Nanobody substitutions against the sulfur carrier protein ThiS

The starting design is a 122-residue nanobody (VHH) with no well-defined modelled position on its target, the sulfur carrier protein ThiS from a Pseudomonadota bacterium. All structures here, and every gain or loss in binding, come from computation and have not been checked by experiment.

Target sequence: MITVKVNDEAVEVRGNCSIADALILWGYRSVSIAVAINNEFVPRSTYGQHILLANDCVDIVTPVQGG

Starting nanobody: QVQLVESGGGLVQAGGSLRLSCAASGLISSIAPVGWFRQAPGKEREFVAAIGWNGVTTYADSVKGRFTISRDNSKNTQYLQMNSLKPEDTAVYYCAARAWRDGGPPWEYDYWGQGTQVTVSS

A model of the two together, with the target as the first chain:
Amino acid sequence: MITVKVNDEAVEVRGNCSIADALILWGYRSVSIAVAINNEFVPRSTYGQHILLANDCVDIVTPVQGG
Amino acid sequence: QVQLVESGGGLVQAGGSLRLSCAASGLISSIAPVGWFRQAPGKEREFVAAIGWNGVTTYADSVKGRFTISRDNSKNTQYLQMNSLKPEDTAVYYCAARAWRDGGPPWEYDYWGQGTQVTVSS
Repeated sequence: MITVKVNDEAVEVRGNCSIADALILWGYRSVSIAVAINNEFVPRSTYGQHILLANDCVDIVTPVQGG
Repeated sequence: QVQLVESGGGLVQAGGSLRLSCAASGLISSIAPVGWFRQAPGKEREFVAAIGWNGVTTYADSVKGRFTISRDNSKNTQYLQMNSLKPEDTAVYYCAARAWRDGGPPWEYDYWGQGTQVTVSS
């Protein structure tokens, strides 16, 4: 297990875990969200190849009402 | 609503095995990942294992290699096979599920069972 921060809270994920797999394990639908790693948005086409690293800052952004 | 019912807990000697089951009912099409948590007396509830819709799994380091999570979508049931049990595995084990459209934190599960006691004696 490695630790990342998801929306400023510590979350443990398995080693060698892609963004795509993490979203599945977290219950997010990738079509309805965008992911930023260390303040940089990641293209959706790369979620399956982008492996999360220890201490990554992960921001999951959803469309919100009004915004 | 989704209801989760755990079964399979009990008393086992160290080194033994147990298989926990969690049956889901209700609006089960809204369920995404399912998982197991446990809580020993006087301790905070801790994550044990989770499985996604595509079969991807993750385990707490303390159980990796000893526990196996699986799911049978045709029966709306998930399983936790616990091998090589240790006294420190003694806890109430909770089945949990997360709804697909929940935008909350990844550690927050929406539906919880009432728990099943697992006691591992030395």

Numbering runs sequentially along each chain and follows no antibody scheme. Substitutions are always in the nanobody, and each mutant is made from, and compared with, the best design so far.

1. P105D, in CDR3, is predicted to be deleterious. It trades a rigid proline for a more flexible, negatively charged aspartate. Neither version settles into a reliable pose, so no contact can account for the difference, and the starting design stays.

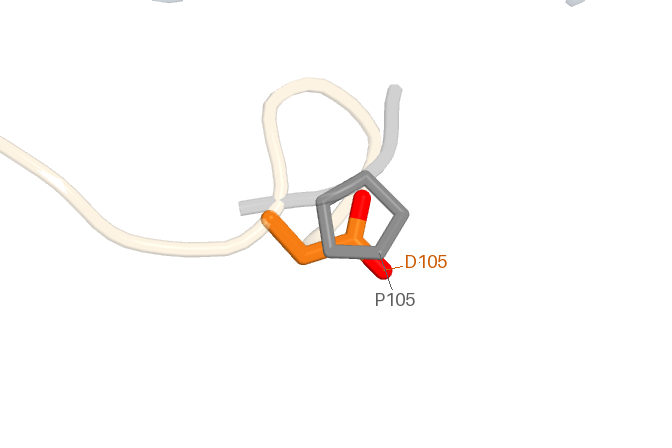
P105D with the old binder laid onto the new pose and no target residue near enough to draw, in a colour scheme of gray for old side chains, orange for new ones and blue for the target. Here and below, any dashes link polar atoms that lie close in one sampled model; some don't hold up in repeat predictions, and the text doesn't count them.

2. P106I, at the next CDR3 position, is inferior by the score. Isoleucine offers a branched hydrophobic side chain and releases the backbone from the proline ring, but the placement on ThiS remains uncertain.

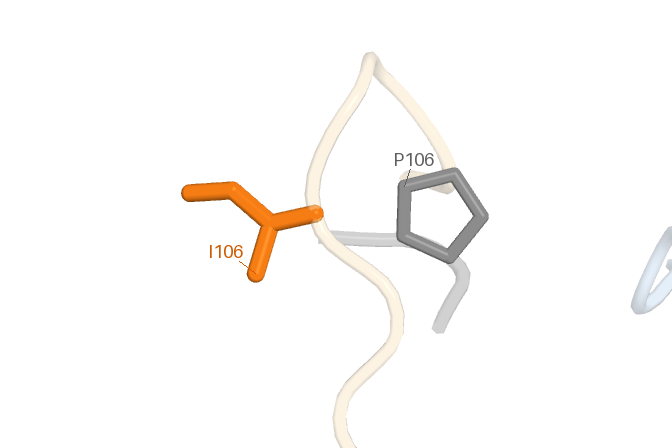
P106I with the old binder laid onto the new pose, where no target residue is close enough to appear.

3. With G52A in CDR2, the nanobody is predicted to bind worse. The added methyl group narrows the backbone conformations available. That could matter in a loop, though there is no dependable complex in which to check it.

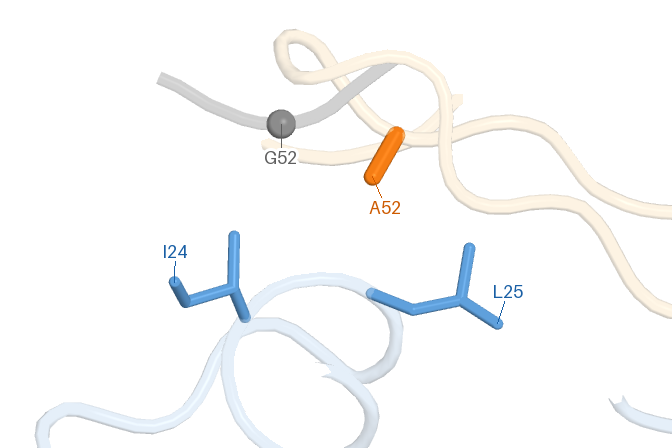
G52A shown with target residues Ile24 and Leu25.

4. I51F/N54A/R98W/Y109L changes CDR2 and CDR3 together and is predicted to be deleterious. The set is more hydrophobic overall, removing an amide, a positive charge and a hydroxyl group. The pose is still unresolved, and the loss cannot be assigned to any one substitution.

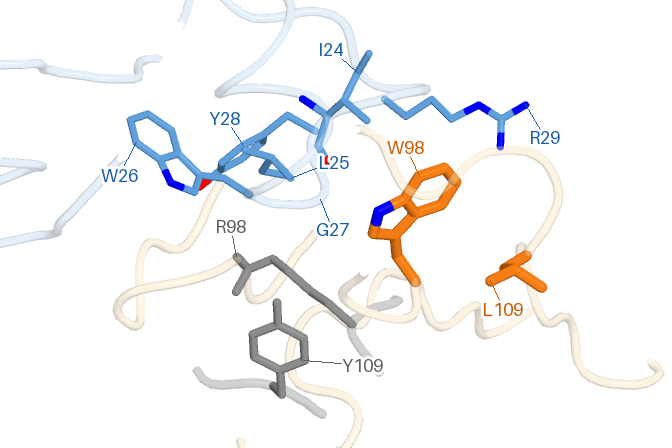
R98W and Y109L with the target stretch from Ile24 to Arg29.

5. G52Y/V56W/Y59I/W100D is inferior by the score. CDR2 gains bulky rings at 52 and 56 and loses one at 59, while CDR3 exchanges a tryptophan for an acid. Redistributing the aromatic side chains this way yields no trustworthy interface, and their separate effects are unknown.

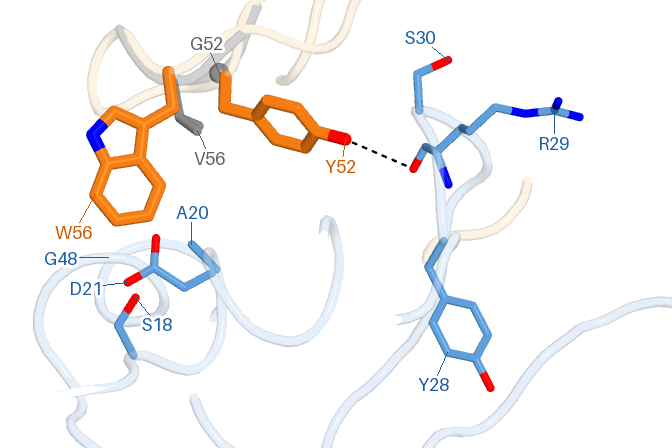
V56W and G52Y with the old binder laid onto the new pose, among target residues including Asp21, Tyr28 and Arg29.

6. The CDR1 mutant A32L is predicted to bind worse. Leucine supplies more nonpolar surface than alanine but also needs more room. With both poses in doubt, crowding is only a guess.

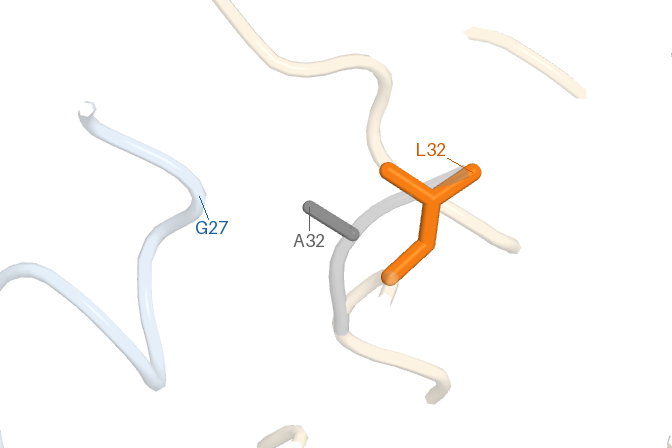
A32L beside target residue Gly27.

7. A50G, at the start of CDR2, is predicted to be deleterious. Removing the methyl group loosens the backbone and may weaken the nanobody's own packing. The models give no clear contacts to judge by.

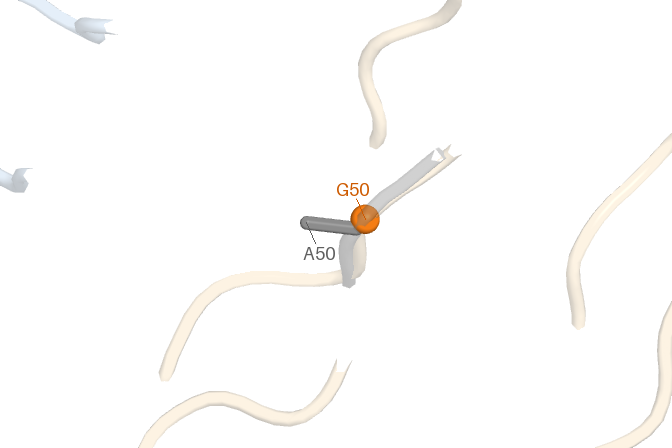
A50G with the old binder laid onto the new pose and no target residue within drawing range.

8. P33L/W53R/G104W/P106V, which spans all three CDRs, is inferior by the score. It removes two prolines, puts a charge in place of a CDR2 ring and turns a CDR3 glycine into tryptophan. No settled pose emerges, and a helpful substitution could easily be hidden among harmful ones.

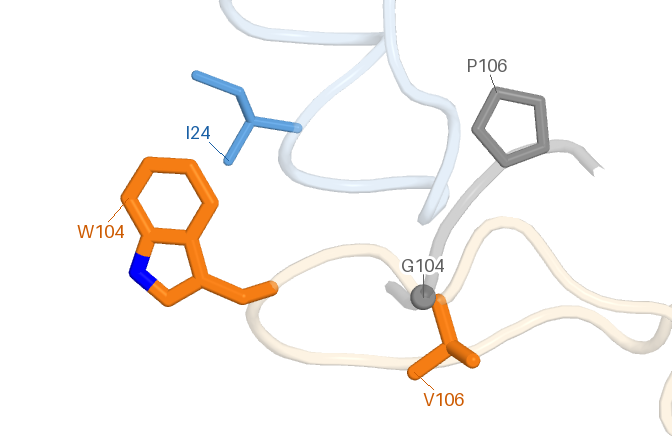
P106V and G104W with the old binder laid onto the new pose, together with target residue Ile24.

9. G52R is predicted to bind worse, again without a definite placement. Alanine and arginine have now each lost to glycine here, as has the group containing tyrosine. This suggests that position 52 has little room or needs glycine's flexibility. The starting design remains the best design so far.

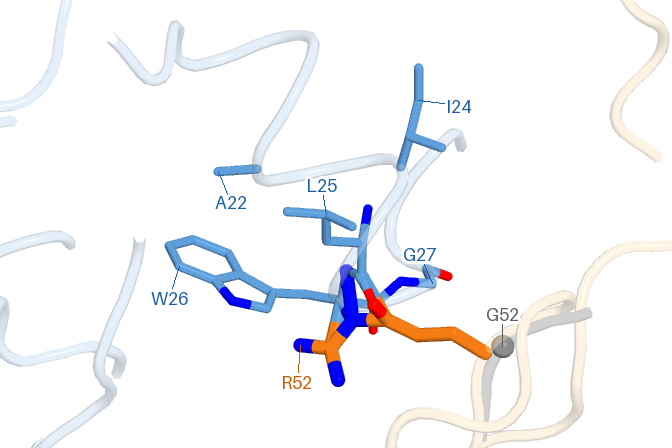
G52R with target residues Ala22 and Ile24 through Gly27.

10. P33V, in CDR1, is predicted to be beneficial. The nanobody now takes up a defined pose, with Val33 resting against Leu25 on a target helix. A small branched hydrocarbon is a natural partner for leucine, and removing the proline may also let the loop adjust. The earlier leucine at 33 came with other substitutions, so it says little about the preferred size. Val33 is carried forward.

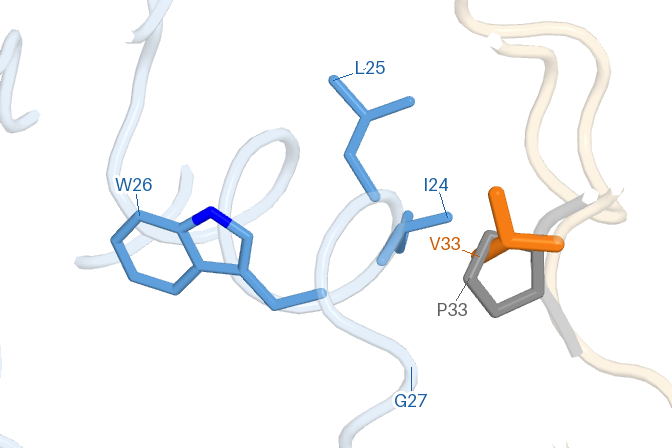
P33V with target residues Ile24, Leu25, Trp26 and Gly27.

11. A99R/P105D/P106I/W107P, all in CDR3, is predicted to bind much better. Beforehand, the nanobody's Pro106 lies against target Val6, Trp26 and Tyr28, and its Trp107 against Glu9 and Val11. Afterwards, Pro107 occupies the hydrophobic patch of Val6, Val11 and Trp26, while Ile106 leans on Glu9. In effect, the proline contact moves one position along the loop.

Where Pro105 only grazed target Tyr28, the backbone of Asp105 hydrogen-bonds to Asn7 and Tyr28. The nanobody's Gly104 gives up its bond to Tyr28 and pairs backbone to backbone with Ile60 in a target strand. Arg99, like the alanine before it, only brushes target Gly27, and the nanobody's Asp61 stops packing against target Met1.

P105D and P106I were each unfavorable alone in the starting design, so their effects seem to depend on the surrounding sequence. This mutant cannot apportion the credit, and all four substitutions are kept.

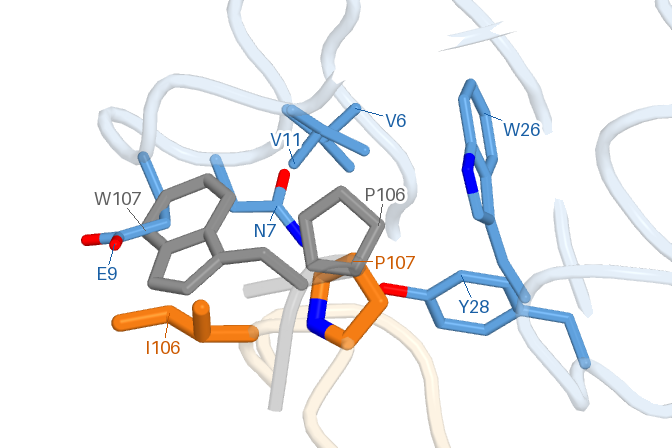
P106I and W107P with the old binder laid onto the new pose, facing target Val6, Asn7, Glu9, Val11, Trp26 and Tyr28.

12. R98I, in CDR3, is superior by the score. Arg98 lies against target Trp26 and hydrogen-bonds to the backbone of Leu25, whereas Ile98 keeps only the tryptophan contact. The nanobody also loses Thr58's contact with target Arg14 and Asp61's hydrogen bond to the Met1 backbone. A plausible reason for the gain is that a compact hydrocarbon covers the indole ring without the cost of partly burying a charge. This becomes the best design so far.

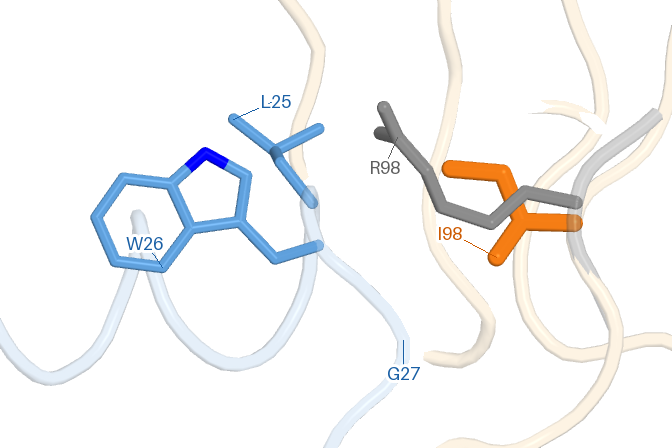
R98I with target residues Leu25, Trp26 and Gly27.

13. P107W restores the original residue and is predicted to be strongly deleterious. Pro107 fits against target Val6, Val11 and Trp26, but with tryptophan the complex no longer has a reliable pose. Trp107 did contact the target in the earlier CDR3, so the problem is probably specific to the remodelled loop, which may need proline's small size or fixed backbone. Pro107 stays.

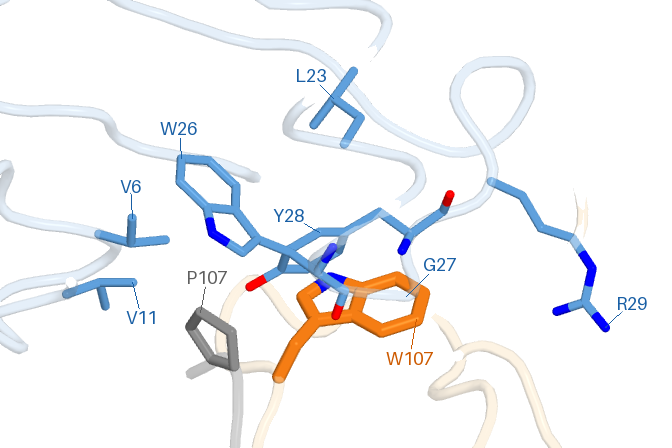
P107W laid onto the earlier design's pose, with target residues including Val6, Val11, Trp26 and Tyr28.

14. I106V is predicted to be neutral. Valine touches target Glu9 just as isoleucine does, so the extra carbon appears dispensable. The nanobody's Pro107 picks up a contact with target Tyr28, and Asp61 regains its bond to the Met1 backbone, without a clear net benefit. Ile106 is retained.

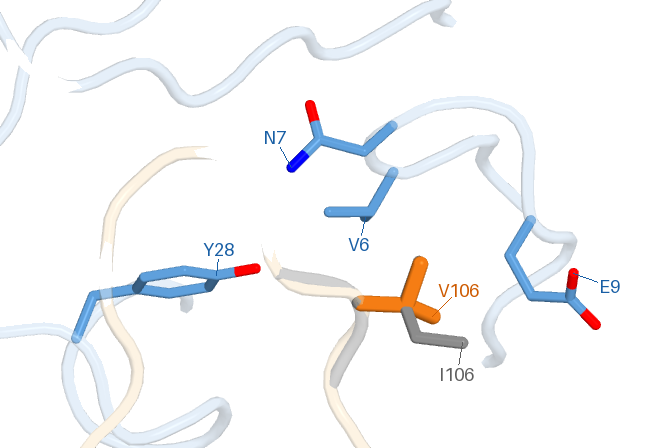
I106V with target residues Val6, Asn7, Glu9 and Tyr28.

15. P107R is far inferior by the score. Arginine makes no lasting target contact where proline sat against Val6, Val11 and Trp26. Its neighbors suffer too: Gly104 loses its bond to target Ile60, Asp105 its bond to Asn7, and Ile106 its contact with Glu9. New contacts from the nanobody's Thr58 to target Arg14, and from Asp61 to Met1, do not compensate. Since both an aromatic and a charged replacement fare badly, proline likely shapes the loop as well as fitting the patch, and it is kept.

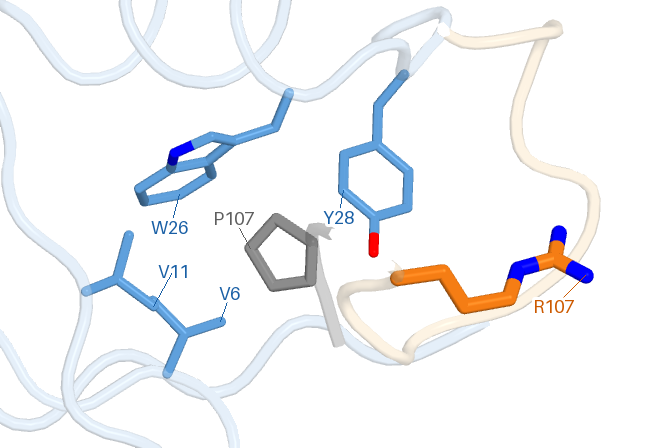
P107R with target residues Val6, Val11, Trp26 and Tyr28.

16. D105S leaves predicted binding essentially unchanged. Serine makes the same hydrogen bonds to target Asn7 and Tyr28, which makes sense because they come from the nanobody's backbone. The neighboring Gly104 loses its own bond to Asn7 at little apparent cost. The negative charge seems unnecessary, though Asp105 stays in the design.

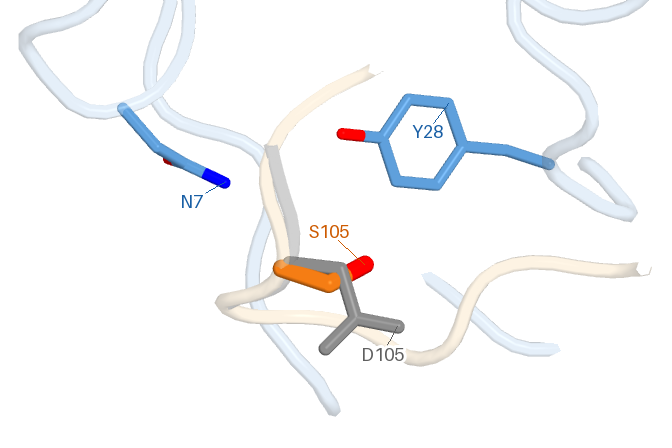
D105S with target residues Asn7 and Tyr28.

17. With I98E, the nanobody is predicted to bind far worse. Ile98 covers target Trp26, whereas the glutamate mutant has no dependable pose. A carboxylate is costly to strip of water and is a poor partner for the face of an aromatic ring. Arginine may have been tolerated because it has a longer nonpolar stem and can donate a hydrogen bond to the target's Leu25 backbone. Ile98 is retained.

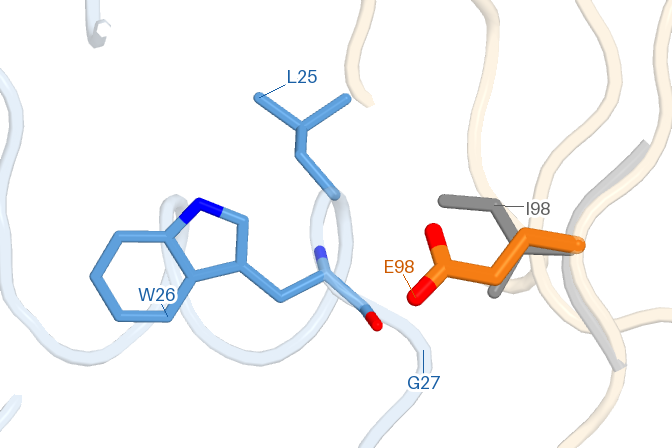
I98E laid onto the earlier design's pose, with target residues Leu25, Trp26 and Gly27.

The best design overall is mutant 12, which carries P33V/R98I/A99R/P105D/P106I/W107P. It is predicted to bind far better than the starting design, and its modelled interface is well defined.

Final nanobody: QVQLVESGGGLVQAGGSLRLSCAASGLISSIAVVGWFRQAPGKEREFVAAIGWNGVTTYADSVKGRFTISRDNSKNTQYLQMNSLKPEDTAVYYCAAIRWRDGGDIPEYDYWGQGTQVTVSS

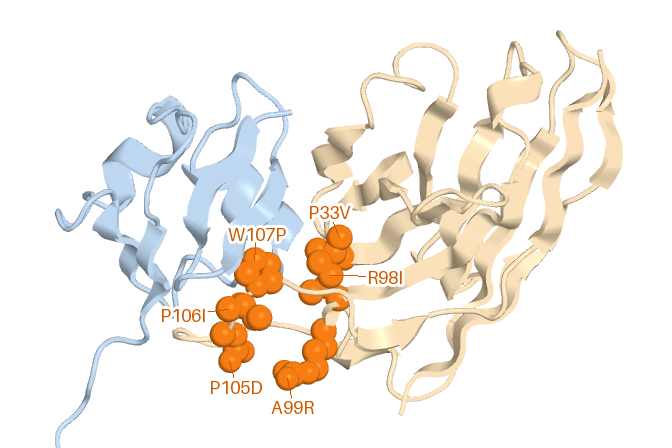
The whole final complex, with the target pale blue, the binder pale orange and the side chains that differ from the start as orange spheres.

For this target, the predictions favor hydrophobic cover over the helix bearing Ile24, Leu25 and Trp26, extending to the strand residues Val6 and Val11. The strongest preferences in the nanobody are proline at 107, against target Val6, Val11 and Trp26, and a compact nonpolar residue such as isoleucine at 98, also against Trp26. Valine at 33 suits target Leu25. The nanobody's Trp53, Asn54, Val56 and Thr58 add to the helix contact, and Trp100 and Arg101 cover the target loop from Gly27 to Arg29, although none of these was tested alone.

The predictions also favor a CDR3 shape that lets the backbone of 103 to 105 hydrogen-bond to target Asn7, Tyr28, Ile60 and Thr62. Side chains have some latitude here, with aspartate or serine serving at 105 and isoleucine or valine at 106. The things to avoid are tryptophan or arginine at 107 in this loop, glutamate at 98 and, on weaker evidence from uncertain poses, replacing Gly52. Extra contacts with target Met1 or Arg14 are not worth chasing, since they come and go without tracking predicted binding.